Shaping a minibinder for a Pleosporales ABM domain

A methionine stands out in this binding site, its flexible, greasy side chain reaching from a target helix to meet the binder's third and fourth helices. The target is an ABM domain-containing protein from Pleosporales, and the binder is an 86-residue minibinder. Nothing here has been made or tested; structures and binding effects alike are computed.

Target sequence: MPSKPGAIVTVLYRRTSDLTFNAAYYLSTHIPLFTEKWTPHGLLGATLCEATADSEFAYTVVTEWKDAEGFSTAMKDEQESKIIMNDVPNFTSGAPIFVVGKILSKNTAEKI

Starting binder: NVEEILRKLSAEELVSLADRFFDRVEEEEKKGGGSSSSPAYRFLRKTFRRIKSSKLSDEEFREELRQLLQFIAFFNGDELKRFLLQ

Structure prediction before any mutation:
């Protein structure tokens, strides 16, 4: 039975005039890299979006986790975190912003 | 916690904290006998310099520094957090 997510960690890349972001590299290399390291800690999925042009953020990544504790544990693994963080400059010029959220409620249109 | 501490710091305090952090990283790299620094730390140093040279308002400048330091604290484990809390 697939786990229901208990947390969402949102990764944001601020839109600046000098931002570069290589989405092809992100999809082909960065996602497999962090998926390998983070799945044992409860990562359930990741969705990369190109934000609309009027957004303060150019790209967003929504990651789903079994719980927030899994993400916290993943960050405390300094060797794995260093590997993942060292890959960031290979696809972007902007430092990511992390927003960690515990899911309080999820409502779907099907419930209506 | 680190997020609360960073939120309360002034722009001058955030600059001083970032300067000390990157000075410490540079010193540790020299002690390791290595001529190379991690790509992540080089990237973060470049970001810090770009923020310092930017033409942001005082509030935008402070918030950019706060976000950079929060990212550093998030990704660099317990030792970085202890350093930022001293």
């Amino acid at each position: 039975m697939p786990s229901k997510p208990g947390a969402i960690v949102t990764v944001l890349y601020r839109r600046t005039s000098d931002l570069t972001f290589n989405a092809a590299y992100y999809l082909s290399t960065h996602i497999p890299l962090f998926t390998e390291k983070w799945t044992p800690h409860g990562l359930l999925g990741a969705t990369l979006c190109e934000a609309t042009a009027d957004s303060e953020f150019a790209y967003t990544v929504v990651t789903e986790w079994k719980d927030a504790e899994g993400f916290s544990t993943a960050m405390k693994d300094e060797q794995e975190s260093k590997i993942i963080m060292n890959d960031v400059p290979n696809f972007t010029s902007g430092a990511p912003i992390f927003v960690v959220g515990k899911i309080l409620s999820k409502n779907t249109a099907e419930k209506i | 916690n680190v997020e609360e501490i960073l939120r309360k710091l002034s722009a001058e305090e955030l600059v001083s904290l970032a300067d000390r952090f990157f000075d410490r990283v540079e010193e540790e790299e020299k002690k390791g006998g290595g001529s190379s620094s991690s790509p992540a730390y080089r990237f973060l140093r470049k970001t810090f310099r770009r923020i310092k040279s930017s033409k942001l308002s005082d509030e935008e400048f402070r918030e950019e520094l706060r976000q950079l330091l929060q990212f550093i604290a998030f990704f660099n484990g317990d030792e970085l957090k202890r350093f930022l809390l001293q």

That methionine is target M85. At the start, binder A40, F71 and F75 lie against it, binder F43 covers the target's surface from V88 to A95, and binder E64 and Q67 engage target R14. Every swap is in the binder, and each mutant is compared with the working design, the best so far.

As for T47->N with R66->L, the binder ends up with better predicted binding. T47 only grazes target S93, whereas the asparagine amide hydrogen-bonds to its backbone. Position 66 makes no lasting contact either way, so the new bond is the likelier cause. Both swaps enter the working design.

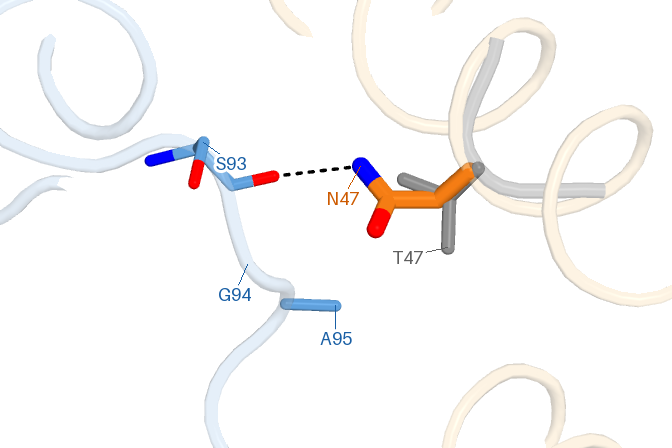
T47->N beside target S93, G94 and A95, with the old side chain gray, the new one orange and target residues blue. In every panel, a dashed line is a polar contact in that particular model; a bond that most other predictions lack is treated as absent in the text.

Looking at F43->H with F75->Y, the predicted verdict is unfavorable. Histidine hydrogen-bonds to the backbone of target G94 but gives up V88, T92 and A95, while tyrosine keeps the same partners as F75. The smaller, more polar ring at 43 probably covers this surface less well.

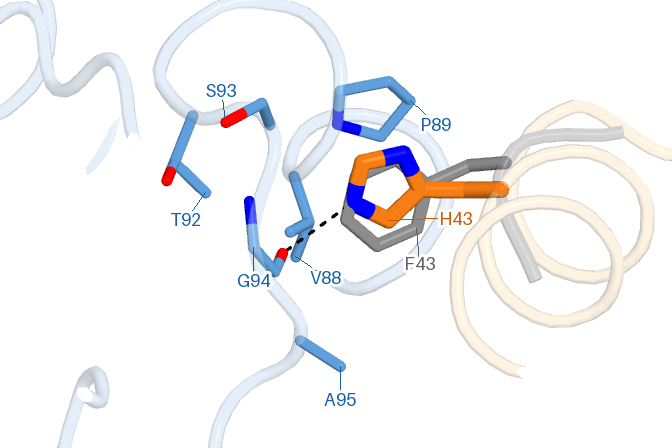
F43->H with target V88, P89 and T92 through A95.

Together, A40->Y, R50->N, E64->K and F75->Y greatly weaken predicted binding. The mutant finds no reliable placement, so its contacts cannot be read. Tyrosine may crowd the spot where A40 meets target M85 and N86, and K64 may repel target R14.

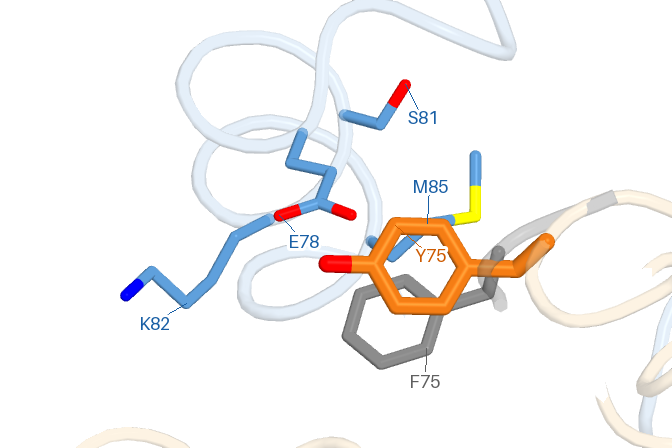
F75->Y with target E78, S81, K82 and M85.

With S38->A, P39->K, I51->V and Q67->N, the binder is expected to bind worse. K39 gains a hydrogen bond to target N90, and positions 38 and 51 offer little contact. N67 still touches target I97 but loses the hydrogen bond to R14, plausibly because it is shorter than glutamine.

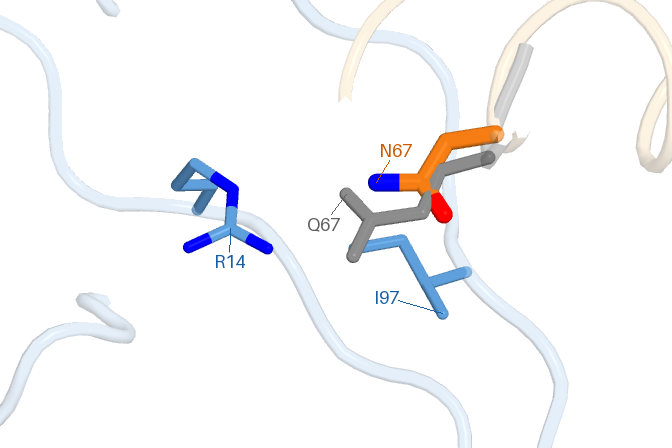
Q67->N with target R14 and I97.

For E64->K with L68->N, the computed verdict is strongly unfavorable, with no dependable bound arrangement. Lysine brings positive charge toward target R14. L68 only brushes target A95, but asparagine is a poor helix former and could unsettle the binder itself.

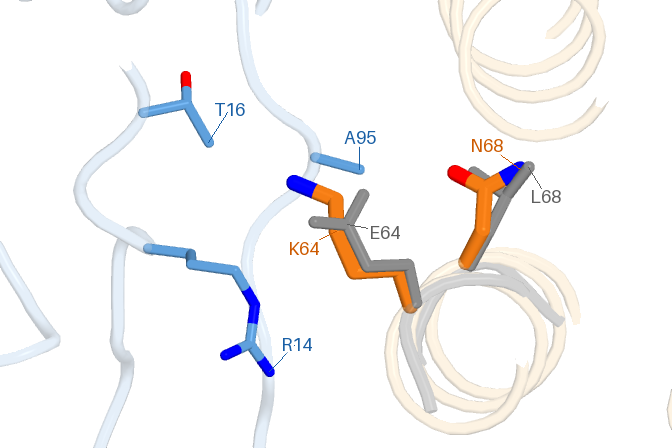
E64->K and L68->N, overlaid on the earlier pose, with target R14, T16 and A95.

S38->N, P39->Q, F43->N and F71->Y sharply weaken modelled binding, leaving the binder's position uncertain. Asparagine removes the ring that spans target V88 to A95, and tyrosine adds a hydroxyl among nonpolar target M85, A95, P96 and F98. Either could be costly.

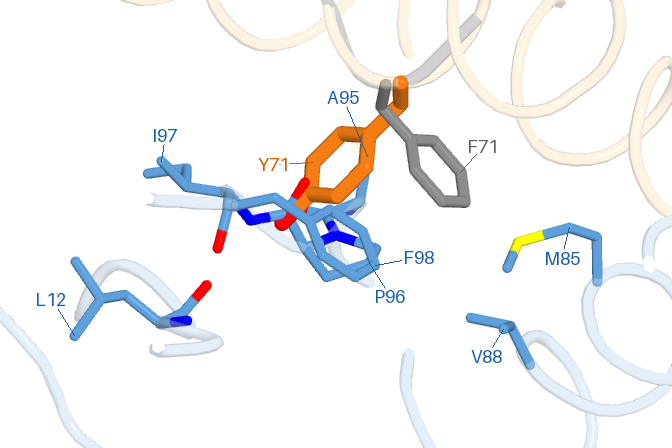
F71->Y, overlaid on the earlier pose, with target L12, M85, V88 and A95 through F98.

After E60->R and F74->Y, the binder is predicted to bind better. Position 60, previously out of contact, forms a salt bridge with target E56, despite the nearby positive charge of R14. Y74 keeps target F71, M75 and F98 and also reaches V100. Both swaps are carried forward.

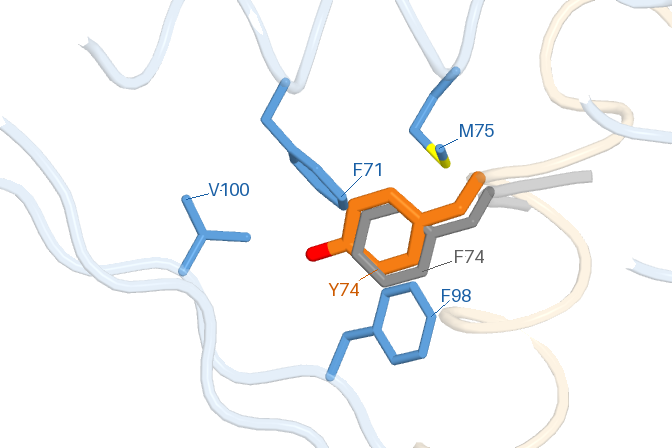
F74->Y with target F71, M75, F98 and V100.

Turning to F43->M, R50->E, R60->E and N76->D, the predicted verdict is very unfavorable, and no convincing complex emerges. The charge reversals put acids where arginines pair with target D18 and E56, and methionine lacks the flat face of F43. Position 76 has no stable contact to lose.

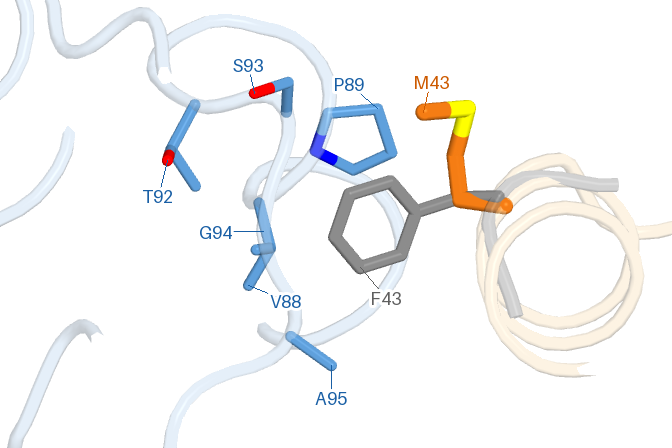
F43->M, overlaid on the earlier pose, with target V88, P89 and T92 through A95.

K46->R with F75->L weakens predicted binding by a large margin. Leucine keeps target M85 but loses S81, and position 46 stays off the target. So small a change in contacts does not explain so large a drop.

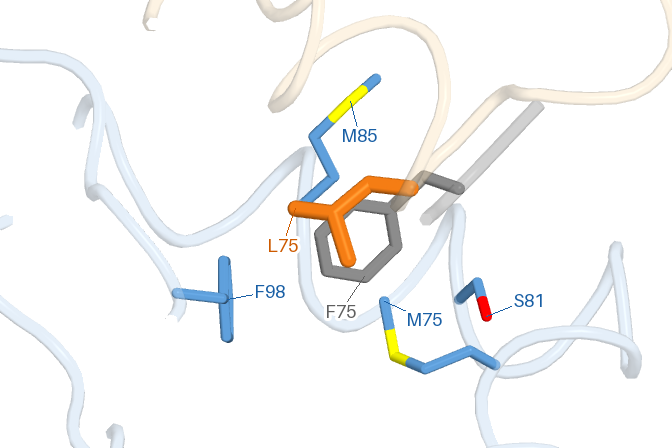
F75->L with target M75, S81, M85 and F98.

As for Y41->L with F75->L, the binder ends up worse in the prediction. L75 again loses target S81, and binder Y74 slips off V100. Position 41 has no regular target partner, so in this setting leucine at 75 seems to give up packing without compensation.

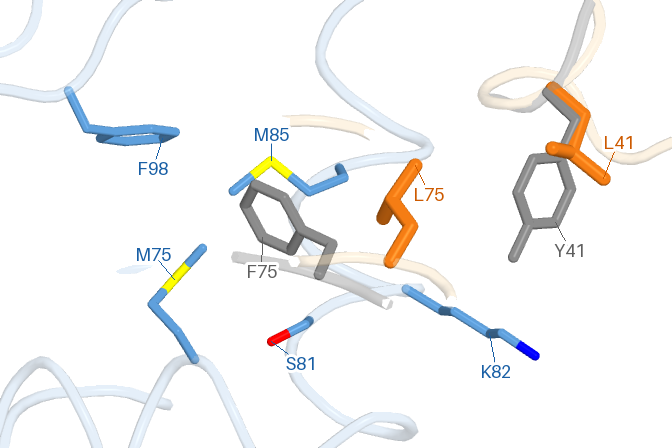
F75->L and Y41->L with target M75, S81, K82, M85 and F98.

Looking at S38->N with A40->E, the computed verdict is unfavorable. A40 nestles against target M85 and N86 and makes a backbone hydrogen bond to N86, whereas glutamate only skims K82 and N86. N38 makes no lasting contact, and binder Q67 loses its bond to target R14. A long, charged side chain seems ill suited to the close fit at 40.

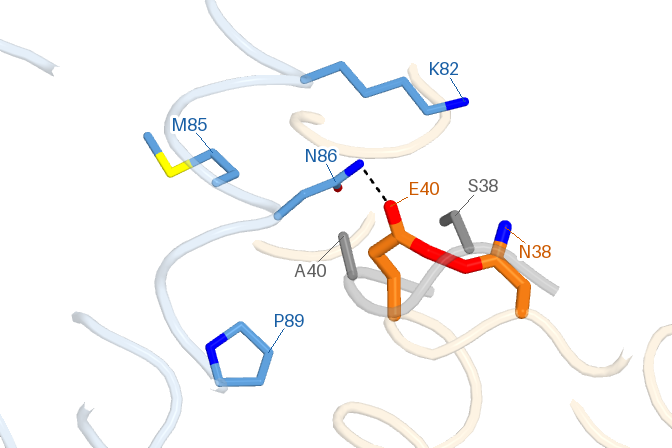
A40->E and S38->N with target K82, M85, N86 and P89.

F43->I with E64->R severely weakens expected binding, and the binder has no trustworthy placement. Branched isoleucine is unlikely to lie across target V88 to A95 as a ring does, and arginine replaces the salt bridge to target R14 with a likely repulsion.

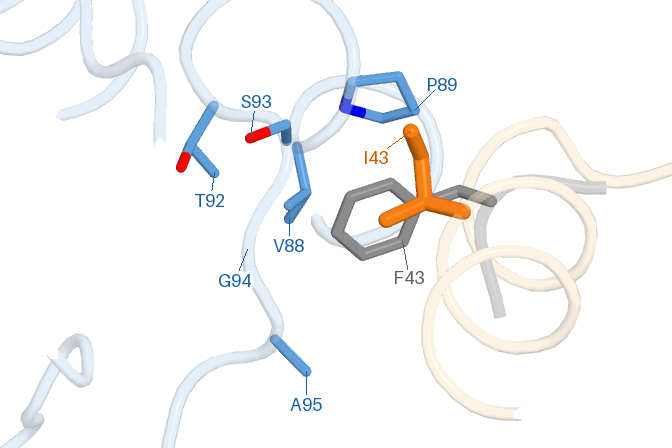
F43->I with target V88, P89 and T92 through A95.

With E64->M and F75->Y, the binder is modelled to bind worse. Methionine still rests against target R14 but cannot form the salt bridge. Y75 keeps target S81 and M85 and adds K82, which makes the missing charge the likelier cause.

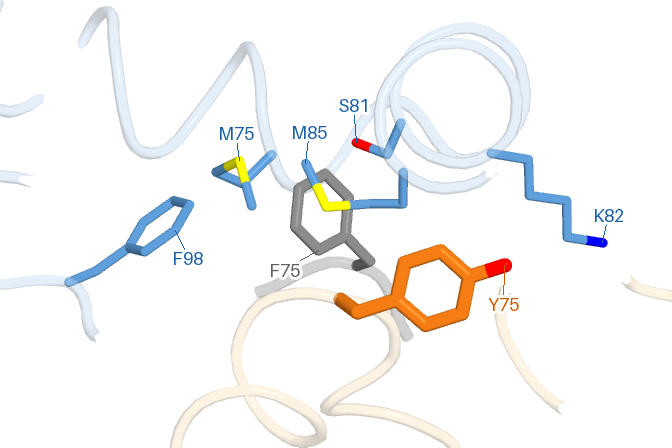
F75->Y with target M75, S81, K82, M85 and F98.

For S36->D with P39->K, the predicted verdict is favorable. D36 makes a backbone hydrogen bond to target N86, while binder A40 loses its own. K39 reaches farther than proline, lying on target P89 and hydrogen-bonding to N90. It made the same contacts in an earlier, weaker mutant, so its companions evidently matter. Both swaps join the working design.

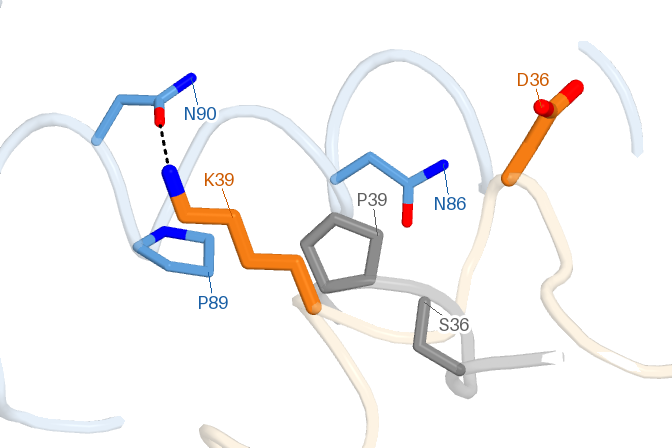
P39->K and S36->D with target N86, P89 and N90.

R50->K with Y74->F leaves predicted binding essentially unchanged. Lysine preserves the salt bridge to target D18, and phenylalanine preserves the packing on target F71, M75 and F98. Charge at 50 and a ring at 74 appear sufficient, with the hydroxyl adding little here. The working design keeps R50 and Y74.

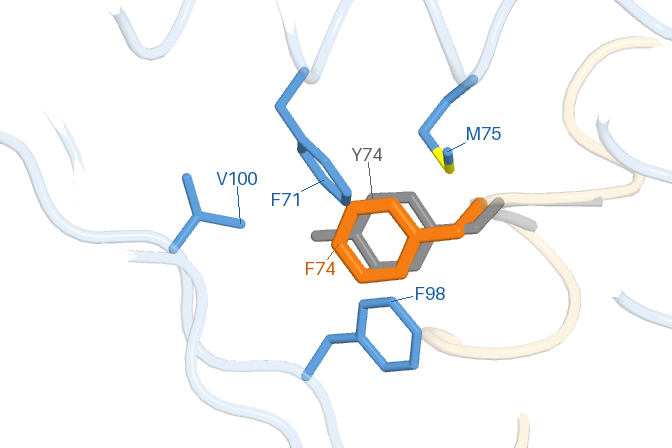
Y74->F with target F71, M75, F98 and V100.

As for F75->L with D78->S, the binder ends up with stronger predicted binding. D78 sits near the like charge of target E78, whereas serine hydrogen-bonds to that residue. L75 trades target M75 and S81 for K82 while keeping M85. The neighbors rearrange: binder Y74 gains target S81 and M85, and binder F71 exchanges A95 and F98 for V88. Since L75 appeared in weaker mutants before, relief of the repulsion probably drives the gain, perhaps allowing a fit that suits leucine. Both swaps are kept.

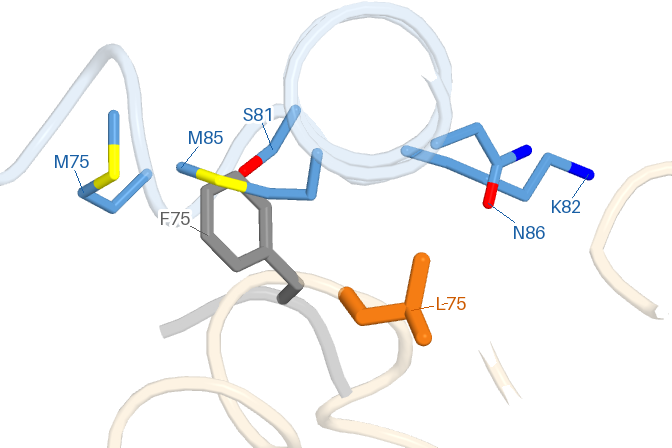
F75->L with target M75, S81, K82, M85 and N86.

Looking at A40->T, S53->A, F61->L and F83->V, the computed verdict is favorable. Threonine stays compact, keeps the packing on target N86, and adds a hydrogen bond to it and contact with P89. The other positions lie off the interface, though they could act through the binder's fold. All these swaps are kept.

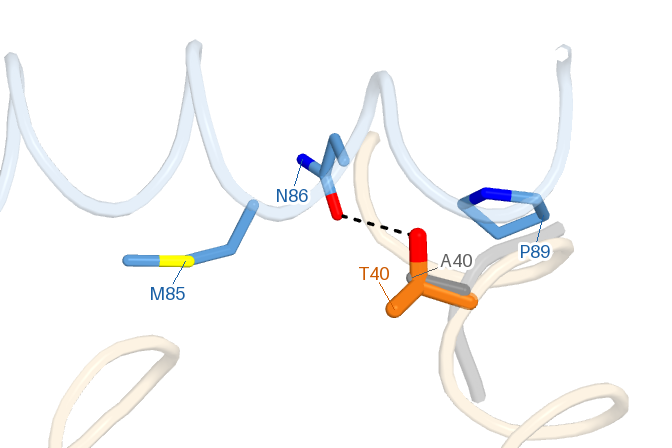
A40->T with target M85, N86 and P89.

This mutant is the best design overall, with a confidently modelled interface and far better predicted binding than the start.

Final binder: NVEEILRKLSAEELVSLADRFFDRVEEEEKKGGGSDSSKTYRFLRKNFRRIKASKLSDERLREELLQLLQFIAYLNGSELKRVLLQ

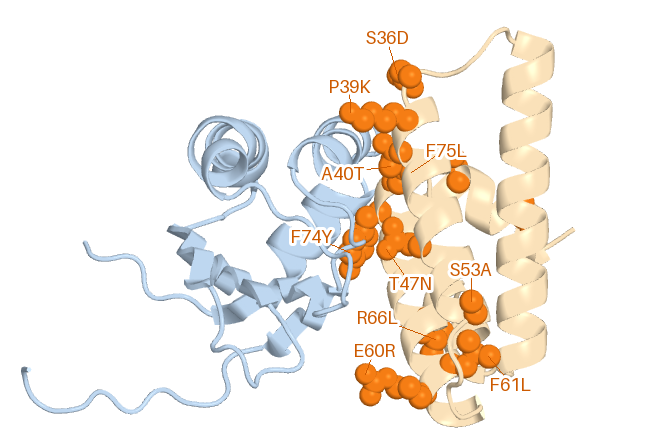
The final complex, with the target pale blue, the binder pale orange and side chains that differ from the start as orange spheres.

What does this target want? The predictions favor a nonpolar center, with binder F43 across target V88 to A95, binder F71 against M85, V88 and P96, and an aromatic ring at 74 against target F71, M75 and F98. Position 75 suits a hydrophobic side chain on target M85, with leucine favored only alongside S78.

Around that center, they favor matched charges and hydrogen bonds. Binder E64 and Q67 pair with target R14, R60 with target E56, and D36 with target K82. Binder K39, T40, N47 and S78 bond to target N90, N86, the S93 and A95 backbone, and E78, respectively.

The predictions argue against replacing F43, removing the negative charge at 64, shortening Q67, putting a large side chain at 40, or facing target E78 with an acid. Because swaps always come in groups here, each preference remains an inference.